Biochemist: Our target is a helix-turn-helix transcriptional regulator from Bacillales, and the site is a stretch of its helices and adjoining loops. The binder is an antibody Fv, numbered sequentially along each chain.

Target: MRKWAEVKTSIESISDDRKKELEYLVGIVTVIREKRKQLGWTQQELAEKAGLKQSAIARLEGAAAIPSSTTMFKVAIALGLKIKLVEQED

Starting Fv: VH: QVQLQQSGPGLVKPSQTLSLTCGISGDSVSRVFVKWNWLRQSPSRGLEWLGRTYLLVKWTNDYAVSMKSRITINPDTSRNQFSLQLNSVTPEDTAVYYCARDQRTEDDGIYSVEIVWGRGTLVTVSS VL: QSVLTQPPSASGTPGQRVTISCSGSSSNIGDDVVNWYQQVPGKPPKLLIYYNDERASGVSDRFSGSKSGTSASLAISGLQSEDEADYYCEALDSDQNANVFGGGTKLTVL

In silico complex, binder last:
């Protein structure tokens, strides 16, 4: 019989870097979804402007995985957004 | 392989709280990107989604609008399970209740979807 | 009353093509994805179609999904007796961040 403590330990070993990646994903998804809704666009309309299938927008907004850089760039351009990397402050 | 084992009482009195548990083997309730759902099915209402819990940055819950005032879904990481509590039940809450694991992944434009269902638990609300 | 509207029944003979419709709104089918499930009596539902038109693993290419506007459709070609089942559409409602279902369609194979 496998002890629950052993299973729990393996689950809780998510690195700090992995947690930061997930925070970036949630932040990006939130901005994209909020901007799309501010414009009054459906996922289908955004997809058409980005040259993507509607299901690609749904996957992105559902945070199912980290999107490809190509998908992220196409969506940002369609929404009139710029992508900037800024240094983090201490 | 992932399996879900449902447990809980099959008979609940009106105005009481319905409580069900879904045990997980072969996966962790804390697995990132996996959504843990409760649904129900009755002849009069068909299939209904009740809500879900999942861990992304933090634990998040989504609930059906019709259920928000009465429902709670909680993960239990120490026991590797998740639960459903539905308050103030009436005979209209009589249904087969299902838990379901929804995993969706995408890797470089290739994506997959896997849904694993529990066997279902008939819960009857009657005095 | 289900959020999505499906015909309560459908029928066909072996070898025919049958379609099952699913009608919703701008906040669900019109704005998000549709999935389809098959349910044989006594068993949990089984995923057939996800993300509007993608078949789940192990699902025959006789099954196909599509959507247009606020409506979606499941098509079954080359109808077979084992296709007799209940079929449900599901959509995400993007305003509510919630899943919504149709009332189901009982398919009879004559």
């Amino acid at each position: 019989m496998r002890k629950w403590a052993e299973v729990k330990t393996s689950i809780e070993s998510i690195s700090d870097d992995r947690k930061k990646e997930l925070e970036y994903l949630v932040g990006i998804v939130t901005v994209i979804r909020e901007k799309r809704k501010q414009l009054g666009w459906t996922q289908q309309e955004l997809a058409e402007k980005a040259g993507l299938k509607q299901s690609a927008i749904a996957r992105l907004e559902g945070a199912a995985a980290i999107p490809s850089s190509t998908t992220m760039f196409k969506v940002a351009i369609a929404l009139g957004l710029k992508i900037k990397l800024v240094e983090q402050e201490d | 392989q992932v399996q879900l084992q449902q447990s809980g009482p099959g008979l609940v009195k009106p105005s009481q709280t319905l409580s069900l548990t879904c045990g997980i083997s072969g996966d962790s309730v804390s697995r990132v990107f996996v959504k843990w759902n409760w649904l129900r099915q009755s002849p009069s209402r068909g299939l209904e989604w009740l809500g879900r819990t999942y861990l992304l940055v933090k634990w998040t819950n989504d609930y059906a609008v019709s259920m928000k005032s009465r429902i709670t879904i909680n993960p239990d990481t120490s026991r590797n399970q998740f639960s459903l509590q539905l308050n103030s039940v009436t005979p209209e809450d009589t249904a087969v209740y299902y838990c379901a694991r929804d995993q969706r992944t995408e890797d470089d434009g290739i994506y997959s979807v896997e849904i694993v269902w529990g066997r279902g638990t008939l819960v009857t609300v009657s005095s | 009353q289900s959020v999505l509207t499906q015909p309560p029944s459908a029928s066909g003979t072996p070898g025919q093509r049958v379609t099952i419709s699913c009608s919703g709104s701008s906040s669900n089918i019109g704005d998000d994805v549709v999935n389809w499930y098959q349910q044989v009596p006594g068993k949990p539902p089984k995923l057939l179609i996800y993300y509007n038109d993608e078949r789940a693993s192990g699902v025959s290419d006789r099954f196909s999904g599509s959507k247009s506007g606020t409506s979606a459709s499941l098509a079954i070609s080359g109808l077979q007796s084992e296709d007799e089942a209940d079929y449900y559409c599901e959509a995400l409602d993007s305003d509510q961040n919630a899943n919504v279902f149709g009332g189901g369609t009982k398919l009879t194979v004559l």

Structural biologist: Every structure and binding effect here is computed, not measured. Initially, the heavy chain covers a hydrophobic patch around target L22, while the light chain meets polar target residues including R36, Q43 and Q54.

Biochemist: Light D31 forms a salt bridge with target R36 and contacts T42 and Q43; light V33 touches target S55. Do light D31→E and V33→A help or hurt?

Structural biologist: They hurt predicted binding. No reliable pose emerges, so I can only suggest that glutamate overreaches or alanine gives up packing.

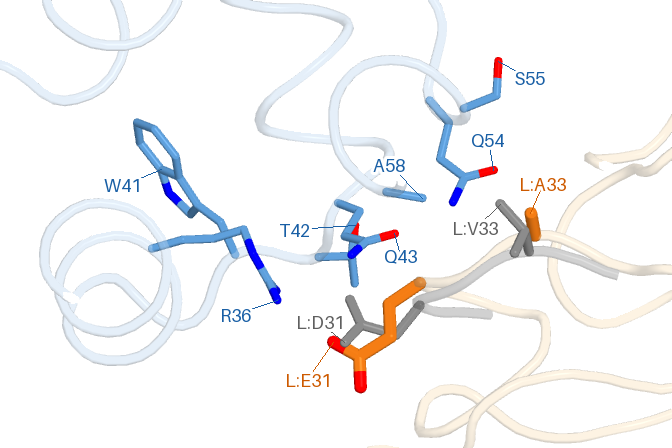
Light D31→E and V33→A overlaid on the parent's pose near target R36 and S55, with old side chains gray, new ones orange and target residues blue. In every panel, a dashed line is a polar contact in that particular model; the description keeps to bonds found in a majority of the models.

Biochemist: Heavy F33 lies against target L22, L25 and A63 through A65, and heavy Y111 against target R59. Heavy F33→V with Y111→F: gain, loss or wash?

Structural biologist: A predicted loss, with the binder's placement uncertain. Valine may underfill the hydrophobic patch, though the missing tyrosine hydroxyl could also matter.

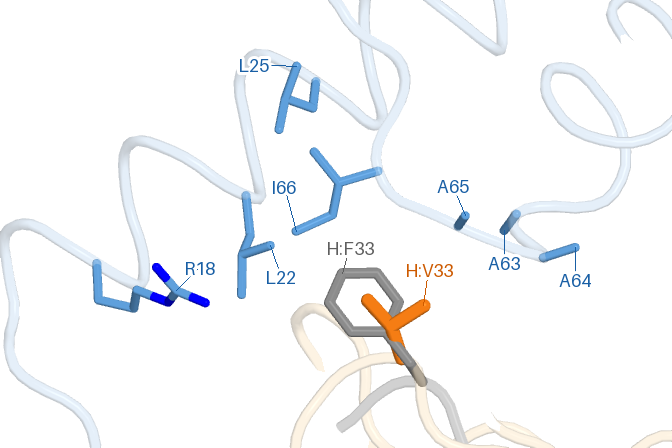
Heavy F33→V beside target L22, L25 and A63 through I66.

Biochemist: Imagine changing only heavy T105→I, where threonine has no steady target contact. How would affinity compare?

Structural biologist: Predicted affinity is comparable, so the parent stays. Heavy L55 picks up target I14, but isoleucine finds no lasting partner, which may explain the indifference.

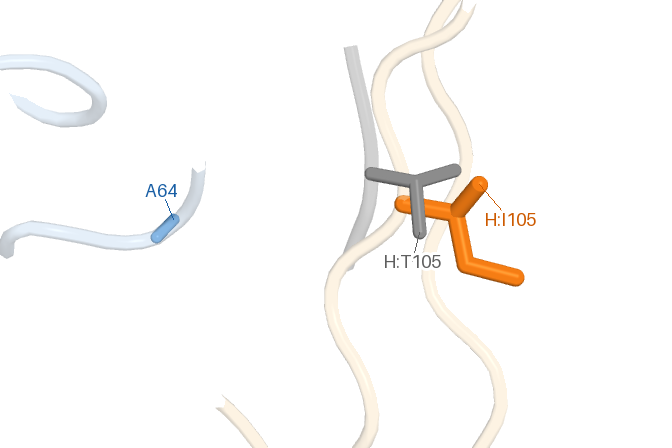
Heavy T105→I near target A64.

Biochemist: Heavy V57 touches target L22, E23 and V26, and the light S94 backbone hydrogen-bonds to target K37. Do heavy V57→F and light S94→D help or hurt?

Structural biologist: Neither, by prediction, so they aren't kept. Phenylalanine touches the same residues. Aspartate forms salt bridges with target R33, R36 and K37 but approaches E61, whose like charge may offset them.

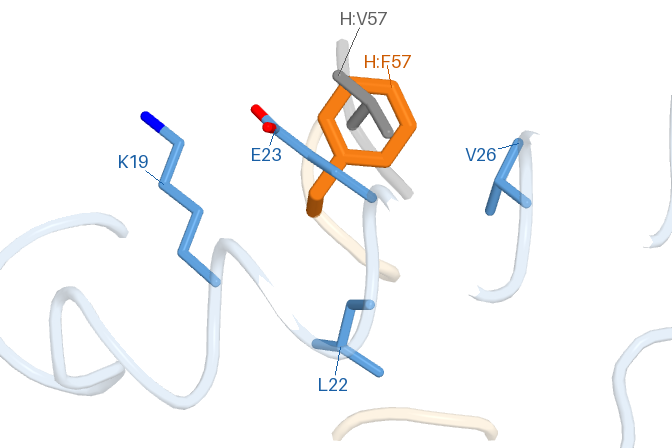
Heavy V57→F beside target L22, E23 and V26.

Biochemist: Light Y51 rests on target S55 and R59, and light E54 pairs with target K53. Is light Y51→F with E54→G a gain, loss or wash?

Structural biologist: A computed loss, without a trustworthy pose. Removing a hydroxyl and a carboxylate plausibly suits this polar, basic surface poorly.

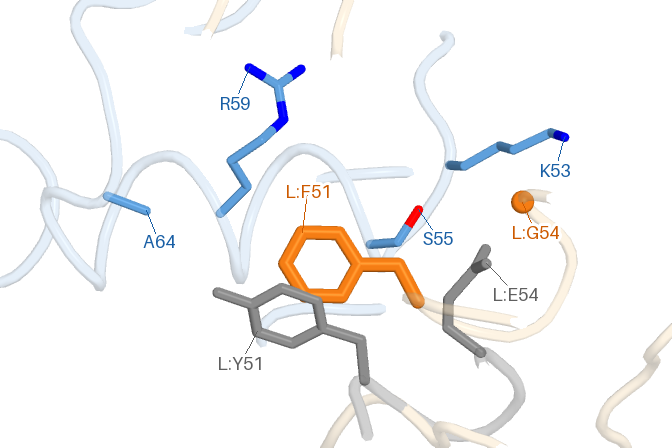
Light Y51→F and E54→G near target K53, S55 and R59.

Biochemist: Heavy Y54 has no steady contact, while heavy Y111 leans on target R59. How would a variant with heavy Y54→R and Y111→H compare?

Structural biologist: It has higher predicted affinity and becomes the parent. Arginine hydrogen-bonds to the backbone of target G62 and A63, and histidine adds a hydrogen bond to target R59 while still packing there. The pose shifts, giving up contact with target V26. The new bonds probably outweigh that, but neither mutation can take sole credit.

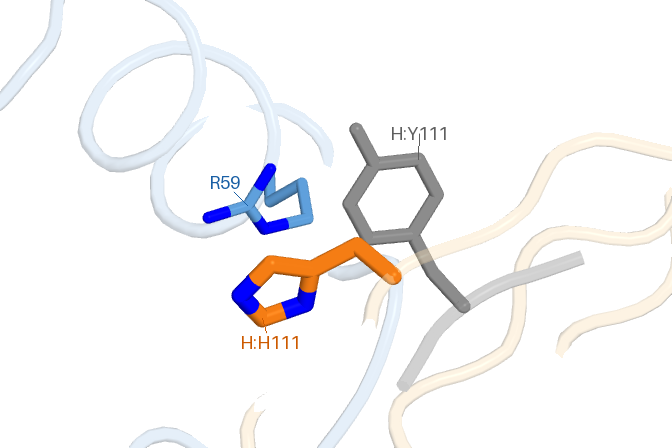
Heavy Y111→H beside target R59.

Biochemist: Heavy F33 now touches target L22, L25 and A64 through I66, and heavy L55 touches target I14. Do heavy F33→Y and L55→V help or hurt?

Structural biologist: They're predicted to hurt. Tyrosine loses target L22 and I66, and valine loses target I14. A hydroxyl may be unwelcome in this nonpolar patch, or valine may be too short.

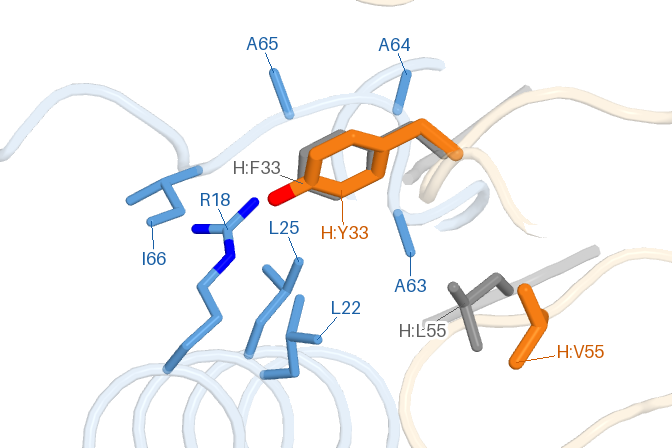
Heavy F33→Y and L55→V with target L22, L25 and I66.

Biochemist: A quick check on heavy I115→V, at a position without steady target contact: gain, loss or wash?

Structural biologist: A predicted wash, and the parent stands. Valine doesn't engage the target either, so the lost methyl presumably matters little, despite some rearranged contacts elsewhere.

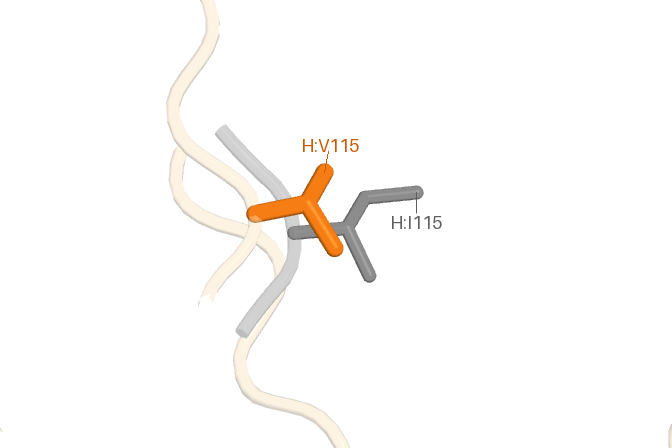
Heavy I115→V, with no target residue close enough to draw.

Biochemist: Heavy L56 grazes target I14, L22, V26 and A63; light V33 contacts target Q54 and A58. What happens to affinity with heavy L56→F and light V33→I?

Structural biologist: It's modelled as lower. Phenylalanine settles against target L22, L25, V26 and A63, but isoleucine loses target Q54, and light D31 and D32 lose hydrogen bonds to target Q43. Added bulk may unseat the light chain.

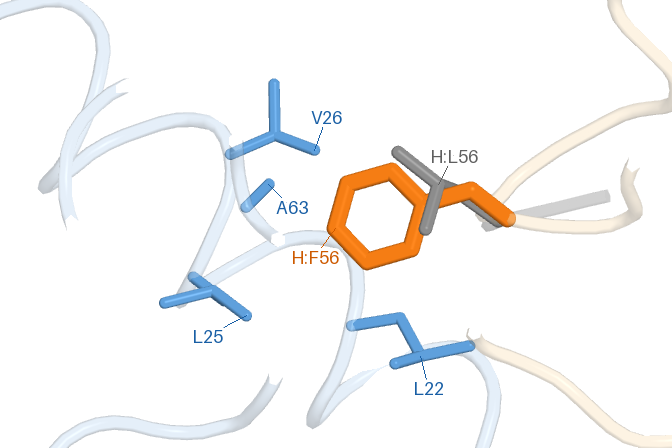
Heavy L56→F among target L22, L25, V26 and A63.

Biochemist: Heavy L55 contacts target I14, while light D31 pairs with target R36 and bonds to Q43, backbone to backbone. Do heavy L55→R and light D31→K help or hurt?

Structural biologist: They hurt predicted binding severely, leaving no credible pose. Lysine likely repels target R36, and arginine may spoil a hydrophobic contact.

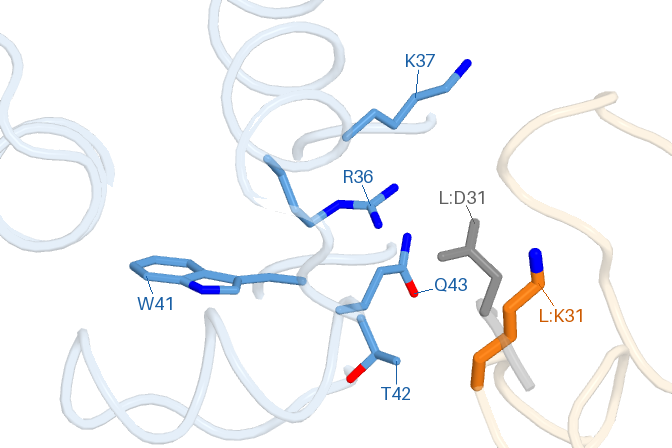
Light D31→K near target R36, K37 and Q43.

Biochemist: Heavy R104 sits against target A64. Is heavy R104→T a gain, loss or wash?

Structural biologist: A predicted gain, giving a new parent. Threonine still touches target A64, while light-chain contacts reshuffle and light K67 regains a hydrogen bond to target Q54. A compact, neutral side chain may sit more comfortably near positively charged target R59.

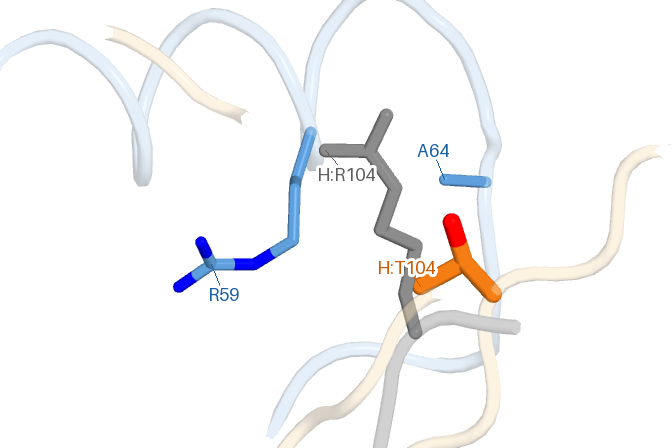
Heavy R104→T beside target R59 and A64.

Biochemist: Heavy S28 lacks a steady partner, and light Y51 still rests on target S55 and R59. How would affinity compare after heavy S28→A and light Y51→W?

Structural biologist: It's expected to be lower. Yet alanine reaches target I11, tryptophan keeps tyrosine's partners, and light E54 pairs with target K53. The contacts don't explain this result.

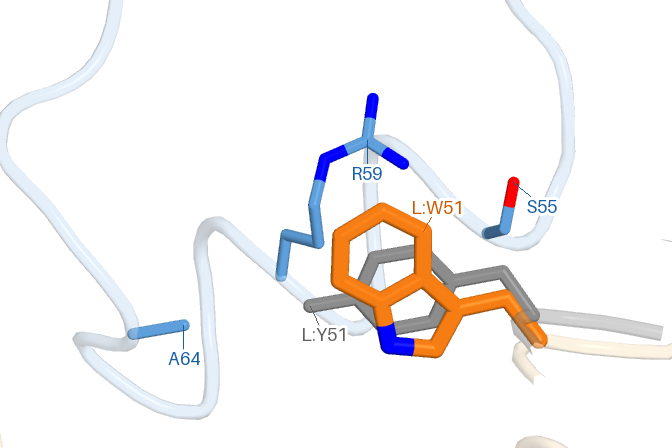
Light Y51→W beside target S55 and R59.

Biochemist: In this parent, light D31 hydrogen-bonds to the target Q43 backbone. Does light D31→N help or hurt?

Structural biologist: Neither, in the prediction, so aspartate stays. Asparagine keeps that bond, though light S94 loses one to target R33. This suggests the negative charge is dispensable here.

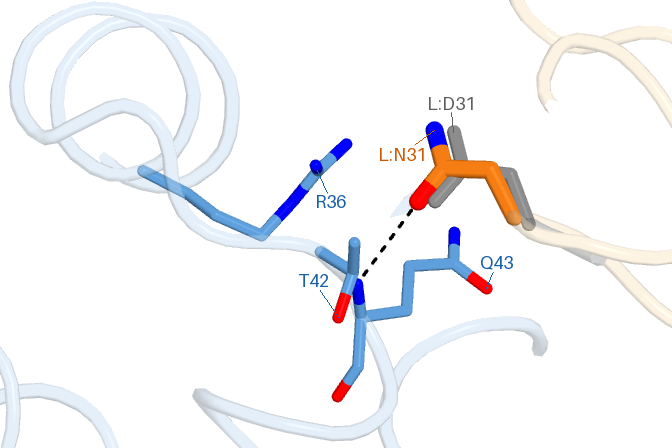
Light D31→N near target R36, T42 and Q43.

Biochemist: Neither heavy S112 nor light N28 consistently touches the target. Heavy S112→H with light N28→D: gain, loss or wash?

Structural biologist: A computed gain, and both are carried forward. Neither new residue makes steady contact, but light D31 gains packing against target T42 and Q43 and a hydrogen bond to the Q44 backbone, while light D32 and V33 lose contacts. The effect may be indirect, through loop shape, and could come from either mutation.

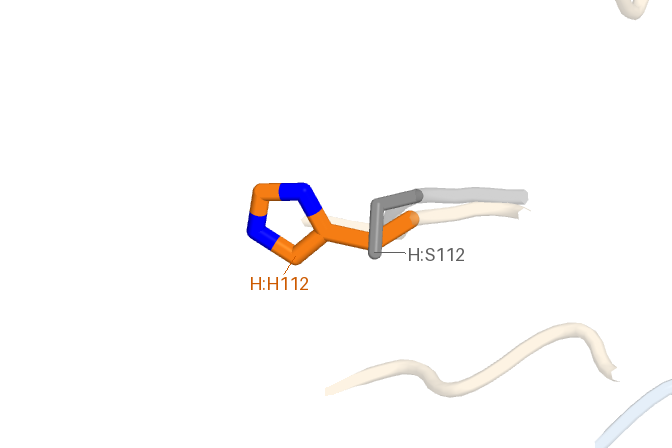
Heavy S112→H, with no target residue within drawing range.

Biochemist: Heavy F33 covers target L22, L25 and A63 through I66; heavy V57 touches target L22 and E23. Imagine heavy F33→I with V57→K. How does affinity compare?

Structural biologist: Predicted affinity falls below the parent's. Isoleucine loses target L25, A63 and I66, and lysine touches only target E23, without a salt bridge. Thinner hydrophobic coverage is the likely cost.

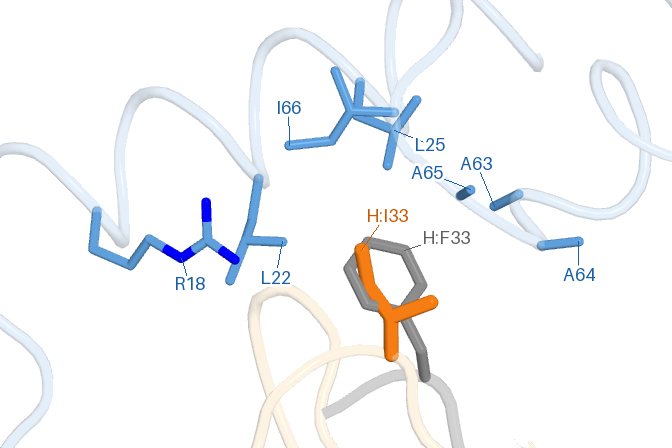
Heavy F33→I beside target L22, L25 and A63 through I66.

Biochemist: Which design is best overall?

Structural biologist: The one carrying heavy Y54→R, R104→T, Y111→H and S112→H, plus light N28→D. Its predicted binding is far better than the starting design's, with moderate confidence in the interface.

Final Fv: VH: QVQLQQSGPGLVKPSQTLSLTCGISGDSVSRVFVKWNWLRQSPSRGLEWLGRTRLLVKWTNDYAVSMKSRITINPDTSRNQFSLQLNSVTPEDTAVYYCARDQTTEDDGIHHVEIVWGRGTLVTVSS VL: QSVLTQPPSASGTPGQRVTISCSGSSSDIGDDVVNWYQQVPGKPPKLLIYYNDERASGVSDRFSGSKSGTSASLAISGLQSEDEADYYCEALDSDQNANVFGGGTKLTVL

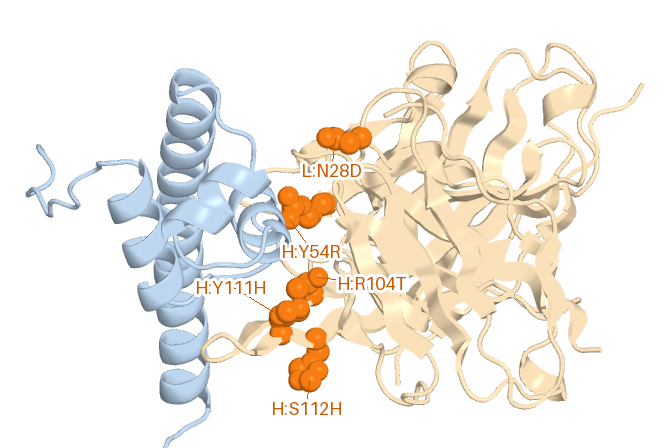
The whole final complex, with the target pale blue, the binder pale orange and side chains that differ from the start as orange spheres.

Biochemist: So what does this target want from a binder?

Structural biologist: The predictions favor phenylalanine at heavy 33, spanning target L22, L25 and the A63 to I66 loop, with aliphatic support from heavy V32, L56 and V57. Alongside, they favor heavy R54 donating hydrogen bonds to the target backbone together with heavy H111 bonding to target R59, and small, neutral heavy T104 against target A64. Heavy H112 and light D28 are favored as a pair, apparently indirectly.

On the light chain, they favor aspartate or asparagine at 31 for the target Q43 backbone, tyrosine at 51, hydrogen-bonding N52 and K67 for target Q54, and acidic D53, E54 and D95 facing target K53, R59 and R33, respectively.

They disfavor replacing heavy F33 or light Y51, enlarging heavy L56 and light V33 together, and placing positive charges at heavy 55 and light 31. Those warnings all come from paired mutations, so individual blame remains uncertain.